Researcher: The target is peptide methionine sulfoxide reductase MsrB from Acinetobacter baumannii.

Target sequence: MGKVNKTDREWQRELSPEEYRITRQKGTEPAFTGQYWNTKQHGTYVCRCCGAELFSSDAKYDSGCGWPSFFRPLNGSVIDEHEDLTHGMVRTEIVCHDCEAHLGHVFEDGPQPTGLRYCVNSASLQLKTQEKNDEETYP

Starting minibinder: GELERLSRMIREQFLEMMARVAELLEEGLDAGLRYMERRFAEVERENPKLAKRMMLGKATFFEWIYEQYELVKAAR

A model of the two together, with the target as the first chain:
């Protein structure tokens, strides 16, 4: 029994059609069209559905493949993994532990220190940015 | 930088491929899939470094193709 207990109708009312398709029906956003594939802002990426904290921007990197990529989750308990045999492929699906939202897949072709690439749909995430700095300091 | 330039090149390839696949899926799933395999093979011959980086997204892109085909079927 999951920690978040909502019906499909409740999710359909709370989520846009695309968010629902991706997070609740295991859909995939088109490459290079999501909100976060090239985002550099600092903060915490939370689950779009339930708000659980999933990834730090510190673990985000530019894989160049068209989807947000992270080399580790925030900690070892926020994401569950499932074998995915669909479409004749053997992949590892990743889902939010708290509400089971589909996030994407994890691959073993990522960078140091983990060697992992958590390839995540932007529609499954919301960035909670750090407080802004009133003074510009970038050289 | 170099990574930003490679990302633009990869984006251009995938956007072109997505547009062409959308047209081909009206003919059937196999037409779209064969086009994508042919395109990856062509890029591999012409620019192996670019192809290697595009391979990171290949599985996810093929998943997207299957999903788009379901939309085409539903619209008929």
């Amino acid at each position: 029994m999951g920690k978040v207990n909502k019906t499909d109708r409740e999710w359909q009312r709370e989520l846009s059609p695309e968010e629902y398709r991706i997070t609740r029906q295991k859909g995939t956003e088109p490459a290079f069209t999501g909100q976060y594939w090239n985002t550099k802002q600092h903060g915490t990426y939370v689950c779009r559905c339930c708000g659980a904290e999933l990834f730090s921007s510190d673990a985000k990197y530019d894989s160049g493949c068209g989807w947000p990529s992270f080399f580790r989750p925030l900690n070892g308990s926020v994401i569950d993994e499932h074998e995915d045999l669909t479409h004749g492929m053997v992949r590892t699906e990743i889902v939010c532990h708290d509400c089971e939202a589909h996030l994407g897949h994890v691959f073993e072709d990522g960078p140091q220190p983990t060697g992992l690439r958590y390839c995540v749909n932007s529609a499954s995430l919301q960035l909670k940015t750090q407080e802004k700095n009133d003074e510009e300091t970038y050289p | 930088g170099e990574l930003e330039r490679l990302s633009r090149m990869i984006r251009e390839q995938f956007l072109e491929m997505m547009a062409r696949v959308a047209e081909l899926l009206e003919e059937g799933l196999d037409a779209g899939l064969r086009y994508m395999e042919r395109r990856f093979a062509e890029v591999e011959r012409e620019n192996p470094k670019l192809a290697k980086r595009m391979m990171l997204g290949k599985a996810t892109f093929f998943e997207w193709i299957y999903e788009q085909y379901e939309l085409v079927k539903a619209a008929r």

Structures and outcomes alike are computed predictions, not laboratory measurements.

The first trial combines L3R, L15F and L56D. Binder Leu3 touches target Asp62, Leu15 grazes target Ala31, and Leu56 meets target Asp109, with a backbone hydrogen bond to Arg117. Is this neutral for binding?

Modeller: No, it's predicted to be very detrimental. The binder can no longer be placed reliably. Aspartate may be repelled by target Asp109, though the replacements aren't separated. Only improvements carry forward, so the start remains the best design so far.

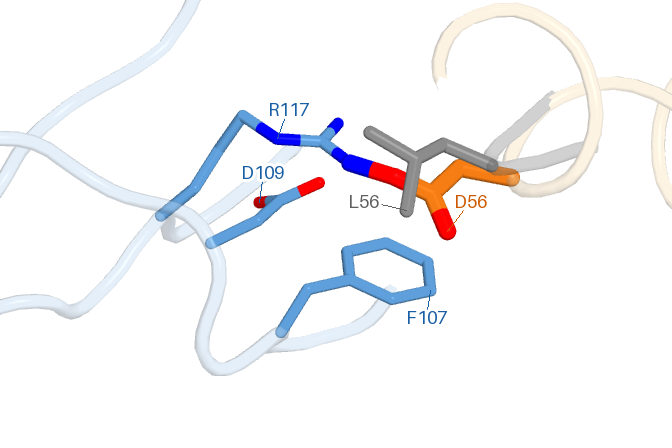
L56D near target Phe107, Asp109 and Arg117, with the old binder overlaid on the new pose, the old side chain gray, the new orange and target residues blue. Dashes in these pictures mark polar contacts in a single prediction; the description keeps to bonds found in a majority of the models.

Researcher: Binder Thr60 rests against target Trp67. What does T60I do to binding?

Modeller: It weakens predicted binding. Isoleucine reaches target Phe107 and Cys119 as well, but binder Glu63 and Trp64 lose their packing against target Thr28 and Pro30. The extra bulk may shift the third helix.

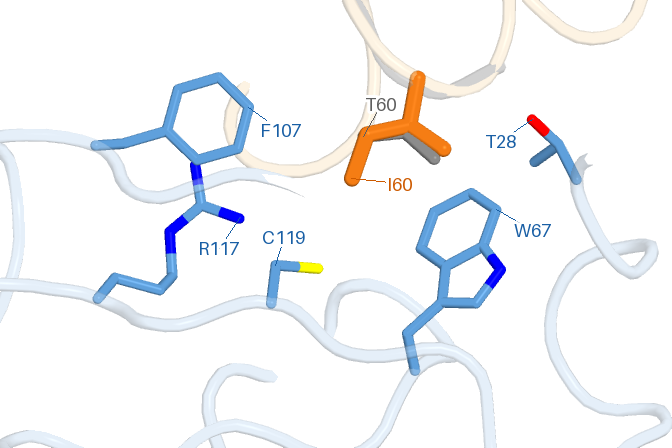
T60I with target Trp67, Phe107 and Cys119.

Researcher: In the first helix, binder Ile10 touches target Phe32. What's the verdict on I10W?

Modeller: Neutral, with predicted binding about unchanged. Tryptophan keeps that contact and hydrogen-bonds to the backbone of target Gly64. Binder Arg11 loses target Trp37, so gains and losses may cancel.

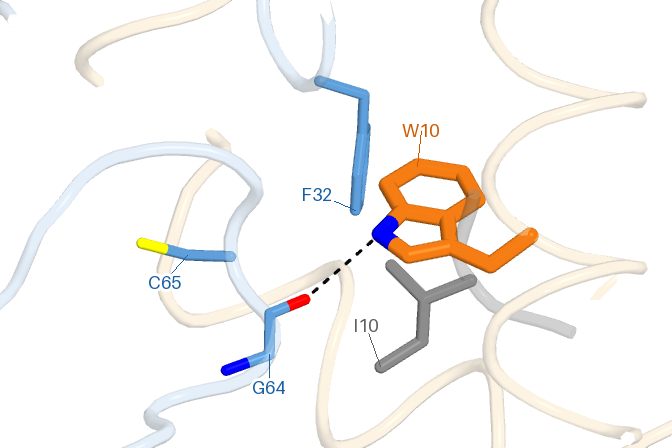
I10W with target Phe32, Gly64 and Cys65.

Researcher: Binder Leu56 contacts target Asp109 and Arg117. Is binding better after L56M, or not?

Modeller: Not better; it's modelled as about the same. Methionine preserves both contacts and also lies against Arg117, so a similarly sized hydrophobic side chain seems to serve equally well.

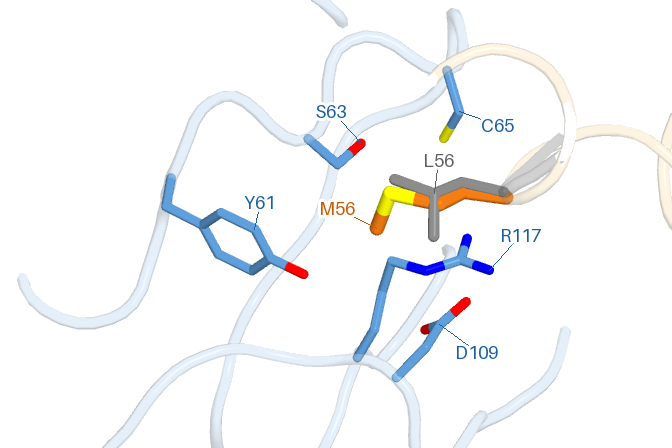
L56M with target Asp109 and Arg117.

Researcher: Binder Ile10 touches target Phe32, while Gly57 skims target Cys65 and Trp67. Is I10L with G57M a neutral change?

Modeller: No, it's predicted to be detrimental. Leu10 has no lasting contact, Met57 meets target Phe32 and Cys65, and binder Leu56 loses its backbone bond to target Arg117. Methionine may crowd a close approach, though I10L could contribute.

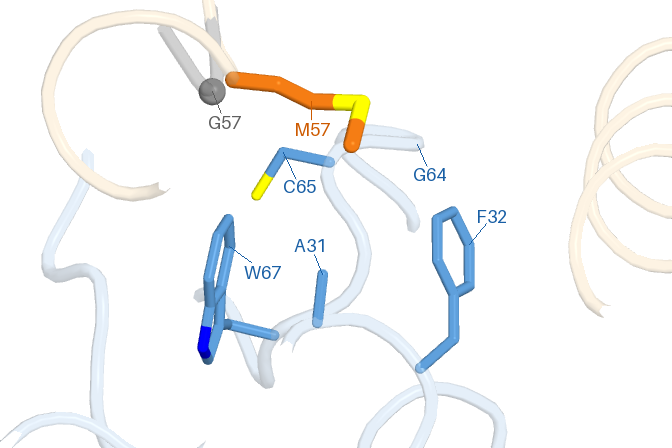
G57M with target Phe32, Cys65 and Trp67.

Researcher: Binder Arg53 grazes target Ser63. Binder Glu63 hydrogen-bonds to target Thr28, touches His87 and forms a salt bridge with Arg91. What do R53Y and E63L do?

Modeller: They weaken computed binding. Tyr53 makes only glancing contact, and Leu63 lies against target Met89 and Arg91 without the polar bonds. Losing those could matter, but so could losing the binder's arginine.

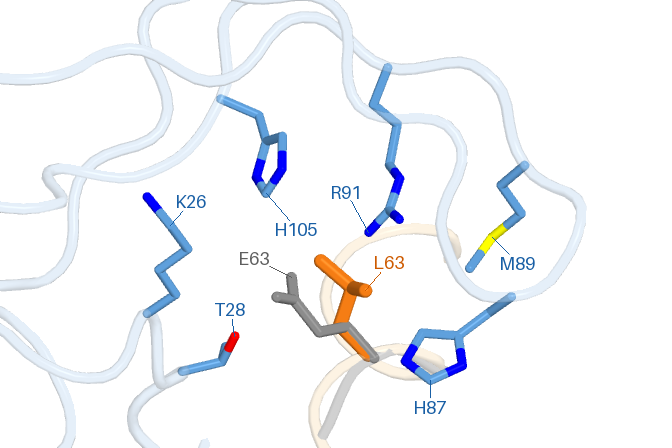
E63L with target Thr28, His87, Met89 and Arg91.

Researcher: What's the verdict on M18N, E63D and E67D together? Binder Met18 touches target Pro30, Glu63 pairs with target Arg91, and Glu67 pairs with target Arg21 while contacting Gly27 and Thr28.

Modeller: Very favourable: predicted binding improves greatly, and all three enter the best design so far. Asn18 hydrogen-bonds to the backbone of target Ala31. Both aspartates keep the salt bridges, and Asp63 hydrogen-bonds to target His87. Binder Thr60 gains target Cys119, and Trp64 gains target Thr28 and Glu29. Shorter acids may let the helix settle closer, but no single replacement can take the credit.

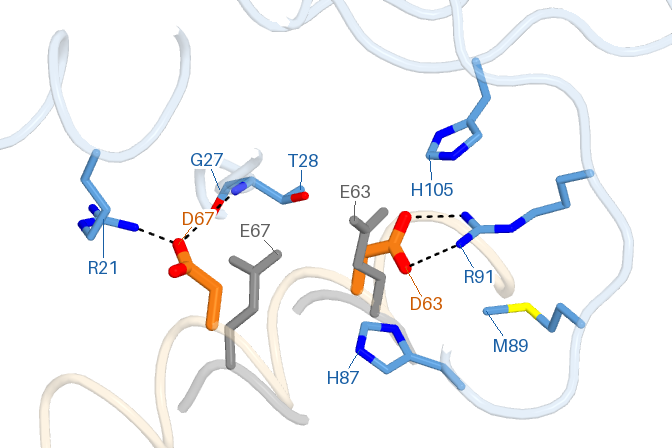
E63D and E67D with target Arg21, Thr28, His87 and Arg91.

Researcher: Binder Asp63 now engages target Thr28, His87 and Arg91, and binder Tyr66 also touches His87. Is binding better after D63L and Y66L?

Modeller: Not better; the prediction is about level. Leu63 meets target Arg91 and His105, and Leu66 keeps target His87. Nonpolar contact may compensate for the salt bridge, which appears dispensable here.

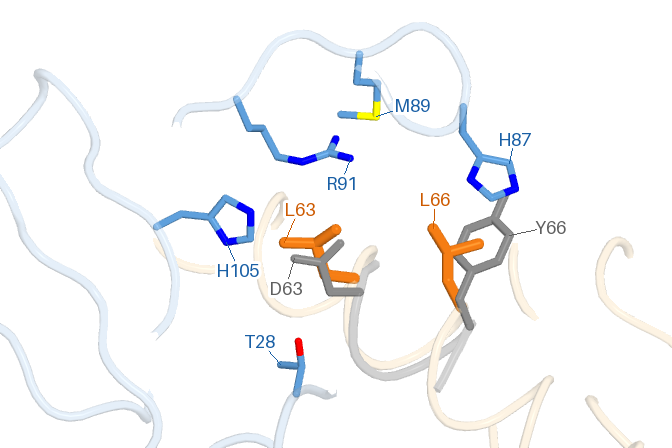
D63L and Y66L with target His87, Arg91 and His105.

Researcher: Binder Asn18 bonds to the backbone of target Ala31, and Ala59 sits against target Phe107. Is N18W with A59D neutral?

Modeller: No, it's highly detrimental in the prediction. Trp18 loses the bond and only brushes target Pro30. Asp59 lies among target Met89, Arg91 and Phe107. Burying a charge beside hydrophobic groups may be costly, as may the missing bond.

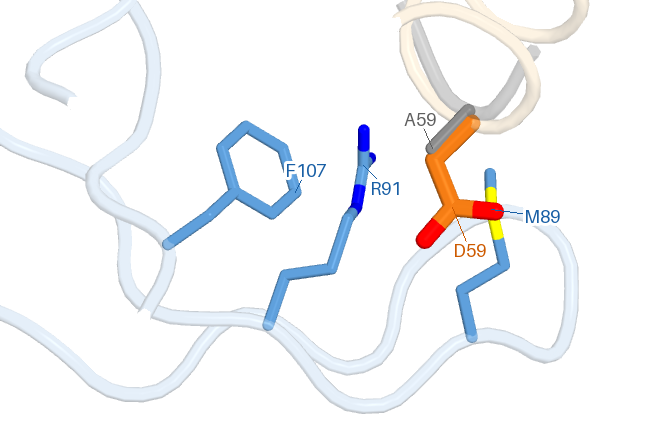
A59D with target Met89, Arg91 and Phe107.

Researcher: Binder Leu15 now touches target Phe32, Gly57 skims target Cys65 and Trp67, and Tyr66 meets target His87. What do L15V, G57F and Y66Q do?

Modeller: They greatly weaken modelled binding. Val15 hardly reaches Phe32, Gln66 keeps His87, and Phe57 presses against target Ser63, Gly64, Cys65 and Arg117. Binder Ala59, Thr60 and Asp63 each lose an interaction, suggesting that the ring wedges the helix away.

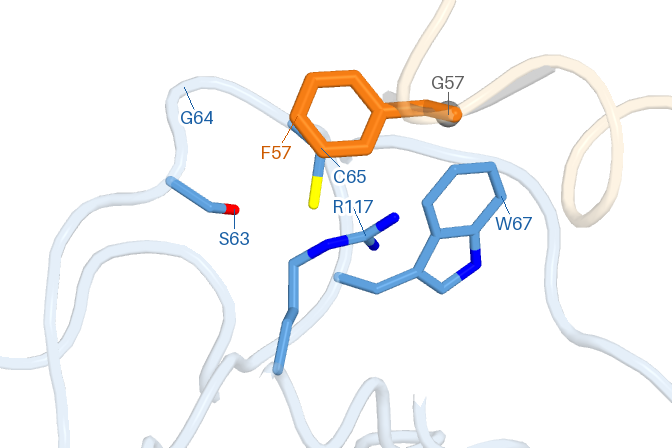
G57F with target Ser63, Gly64, Cys65 and Arg117.

Researcher: What's the verdict on A31E, L56N and T60K? The binder's own Ala31 has no stable target contact, Leu56 meets target Asp109 and Arg117, and Thr60 meets target Trp67 and Cys119.

Modeller: Unfavourable, with much weaker predicted binding. Glu31 stays unengaged, and Asn56 keeps only the backbone bond to Arg117. Lys60 adds target Phe107 and a hydrogen bond to His105, but binder Asp63 and Trp64 lose interactions. A long, charged side chain may fit poorly in this aromatic site.

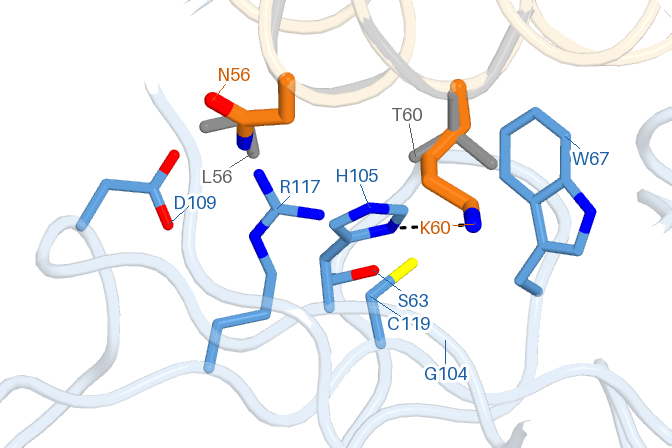
T60K and L56N with target Trp67, His105, Asp109 and Arg117.

Researcher: Binder Asp63 bonds to target His87 and Arg91, and Leu71 leans on target Arg21. Is binding better after D63S and L71E, or not?

Modeller: Not. It's predicted to be worse. Ser63 hydrogen-bonds to Arg91 but loses His87. Glu71 forms a salt bridge with Arg21, yet approaches target Glu18. That repulsion, or serine's limited reach, may outweigh the new pairing.

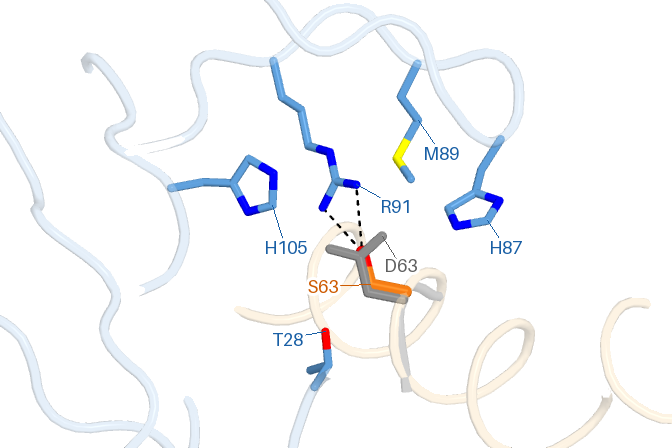
D63S with target Thr28, His87 and Arg91.

Researcher: Binder Phe62 touches target Met89, Tyr66 touches target His87, and Asp67 pairs with target Arg21. Are F62A, Y66N and D67T neutral together?

Modeller: Yes, neutral as modelled. Ala62 touches His87, and Asn66 hydrogen-bonds to it. Thr67 gives up the salt bridge but contacts target Arg21 and Gly27 and retains a bond to the Thr28 backbone, which may matter more than charge.

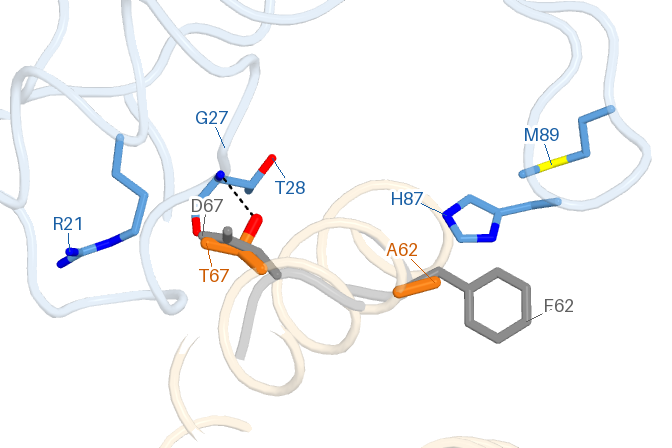
D67T and F62A with target Arg21, Thr28, His87 and Met89.

Researcher: Binder Gly57 lies just within reach of target Cys65 and Trp67. What does G57W do alone?

Modeller: It sharply weakens predicted binding, leaving no trustworthy placement to inspect. Taken with the methionine and phenylalanine trials, this suggests there is no room for a large side chain.

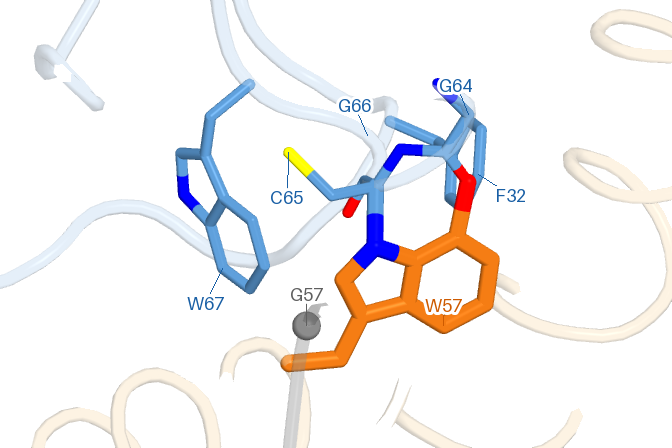
G57W with target Phe32, Cys65 and Trp67.

Researcher: Binder Phe14 covers target Ala31 and Phe32, while Asp67 engages target Arg21, Gly27 and Thr28. What's the verdict on F14L with D67Y?

Modeller: Unfavourable: binding is expected to be far weaker. Leu14 merely grazes Ala31, Tyr67 only rests against Arg21, and binder Asn18 loses its hydrogen bond. Both helices seem to lose their hold, and either replacement could dominate.

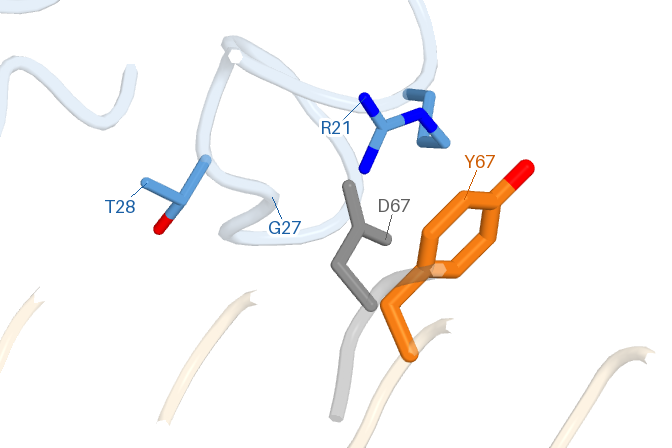
D67Y with target Arg21, Gly27 and Thr28.

Researcher: In the best design so far, Ser7 has no persistent target contact and Ile10 touches target Phe32. Is binding better after S7K and I10S?

Modeller: Slightly better in the prediction, yes, and both carry forward. Lys7 forms a salt bridge with target Asp62, while Ser10 only brushes target Phe32 and Gly64. The charge pair plausibly outweighs the lost packing.

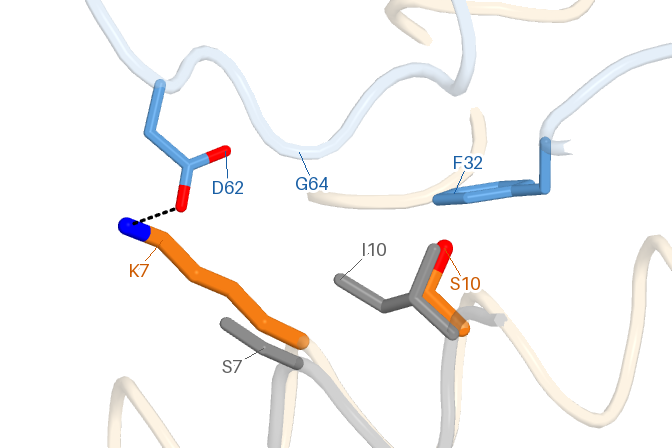
S7K and I10S with target Phe32, Asp62 and Gly64.

Researcher: Binder Leu15 now makes only faint contact with target Ala31 and Phe32. Is L15F neutral?

Modeller: No, it's computed to be slightly detrimental. Phe15 settles against Phe32, but binder Lys7 loses its packing against target Asp62. Accommodating the ring may nudge the first helix.

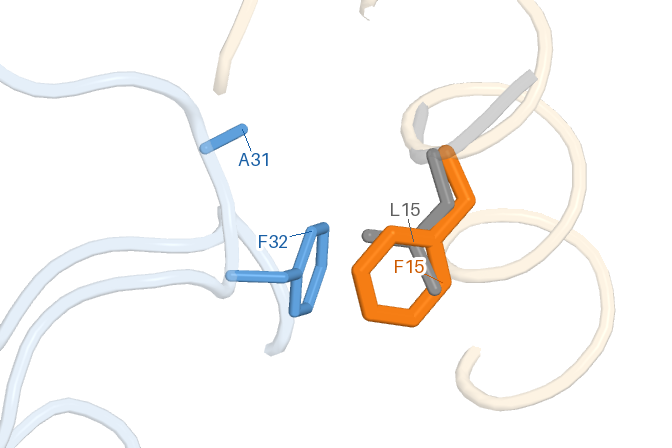
L15F with target Ala31 and Phe32.

Researcher: Binder Asp63 and Asp67 pair with target Arg91 and Arg21, respectively. What do D63Q and D67E do to binding?

Modeller: They're predicted to weaken it. Gln63 hydrogen-bonds to target Thr28 and Arg91, and Glu67 keeps its salt bridge. However, binder Ala59 loses target Phe107, Trp64 loses target Glu29, and Lys7 loses its salt bridge. Longer side chains may hold the binder farther out.

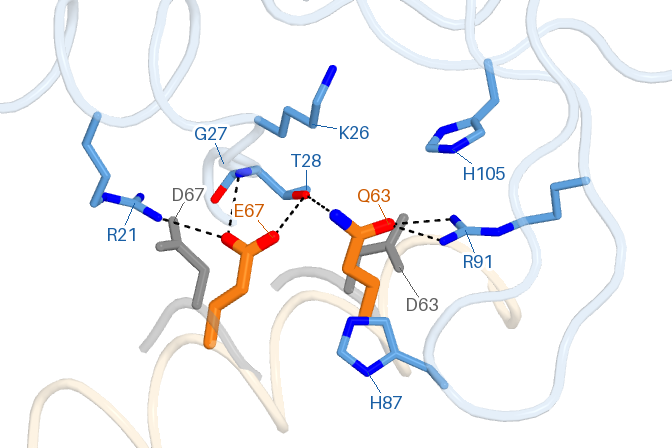
D63Q and D67E with target Arg21, Thr28, His87 and Arg91.

Researcher: Binder Phe62 lies against target His87 and Met89. What's the verdict on F62I?

Modeller: Mildly favourable: predicted binding improves slightly, and the replacement is kept. Ile62 retains only Met89, so the contacts don't explain the gain.

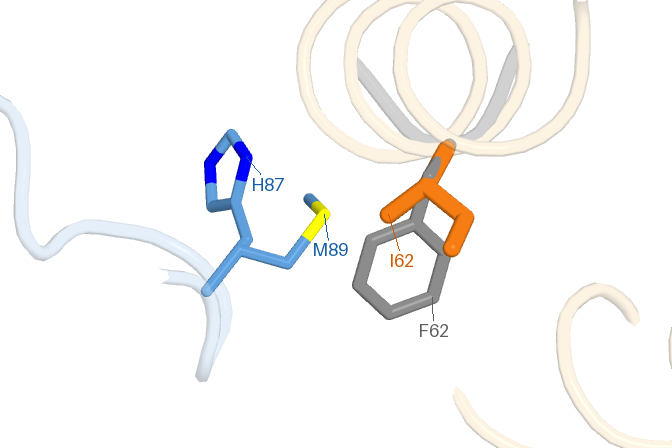
F62I with target His87 and Met89.

Researcher: Which design is best overall?

Modeller: The one carrying S7K, I10S, M18N, F62I, E63D and E67D, predicted to bind far better than the start: GELERLKRMSREQFLEMNARVAELLEEGLDAGLRYMERRFAEVERENPKLAKRMMLGKATFIDWIYDQYELVKAAR

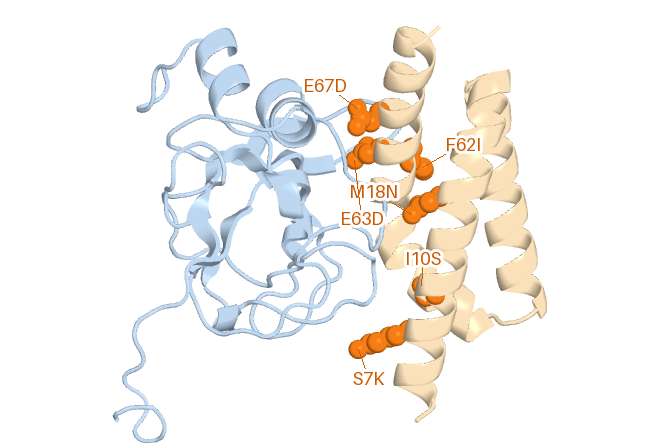
The whole final complex, with the target pale blue, the binder pale orange and side chains that differ from the start as orange spheres.

Researcher: What does this target want from a binder?

Modeller: The predictions favour a third helix that can lie close to the target. That means glycine at binder position 57, alanine at 59 against target Phe107, and threonine at 60 against target Trp67 and Cys119. Leucine or methionine suits position 56, beside target Asp109. Binder Trp64 covers target Thr28, Glu29 and Pro30, though no trial varies it.

Short acids are favoured at binder positions 63 and 67, facing target Arg91 and Arg21. Fit may count as much as charge, since leucine at 63 and threonine at 67 each appear in a neutral combination. Isoleucine has a slight edge at 62, beside target Met89, while 66 seems tolerant.

On the first helix, the favoured set is Lys7 facing target Asp62, Arg11 and Phe14 around target Phe32, and Asn18 bonding to the backbone of target Ala31. That evidence comes from contacts and combined replacements, so individual contributions remain uncertain.

The predictions argue most directly against bulk at binder positions 57 and 60. Combined trials also caution against small polar residues at 56, an acid at 59 or 71, and a large ring at 18 or 67. A larger side chain often gains contacts of its own while its neighbours lose theirs, so judge each replacement across the whole interface.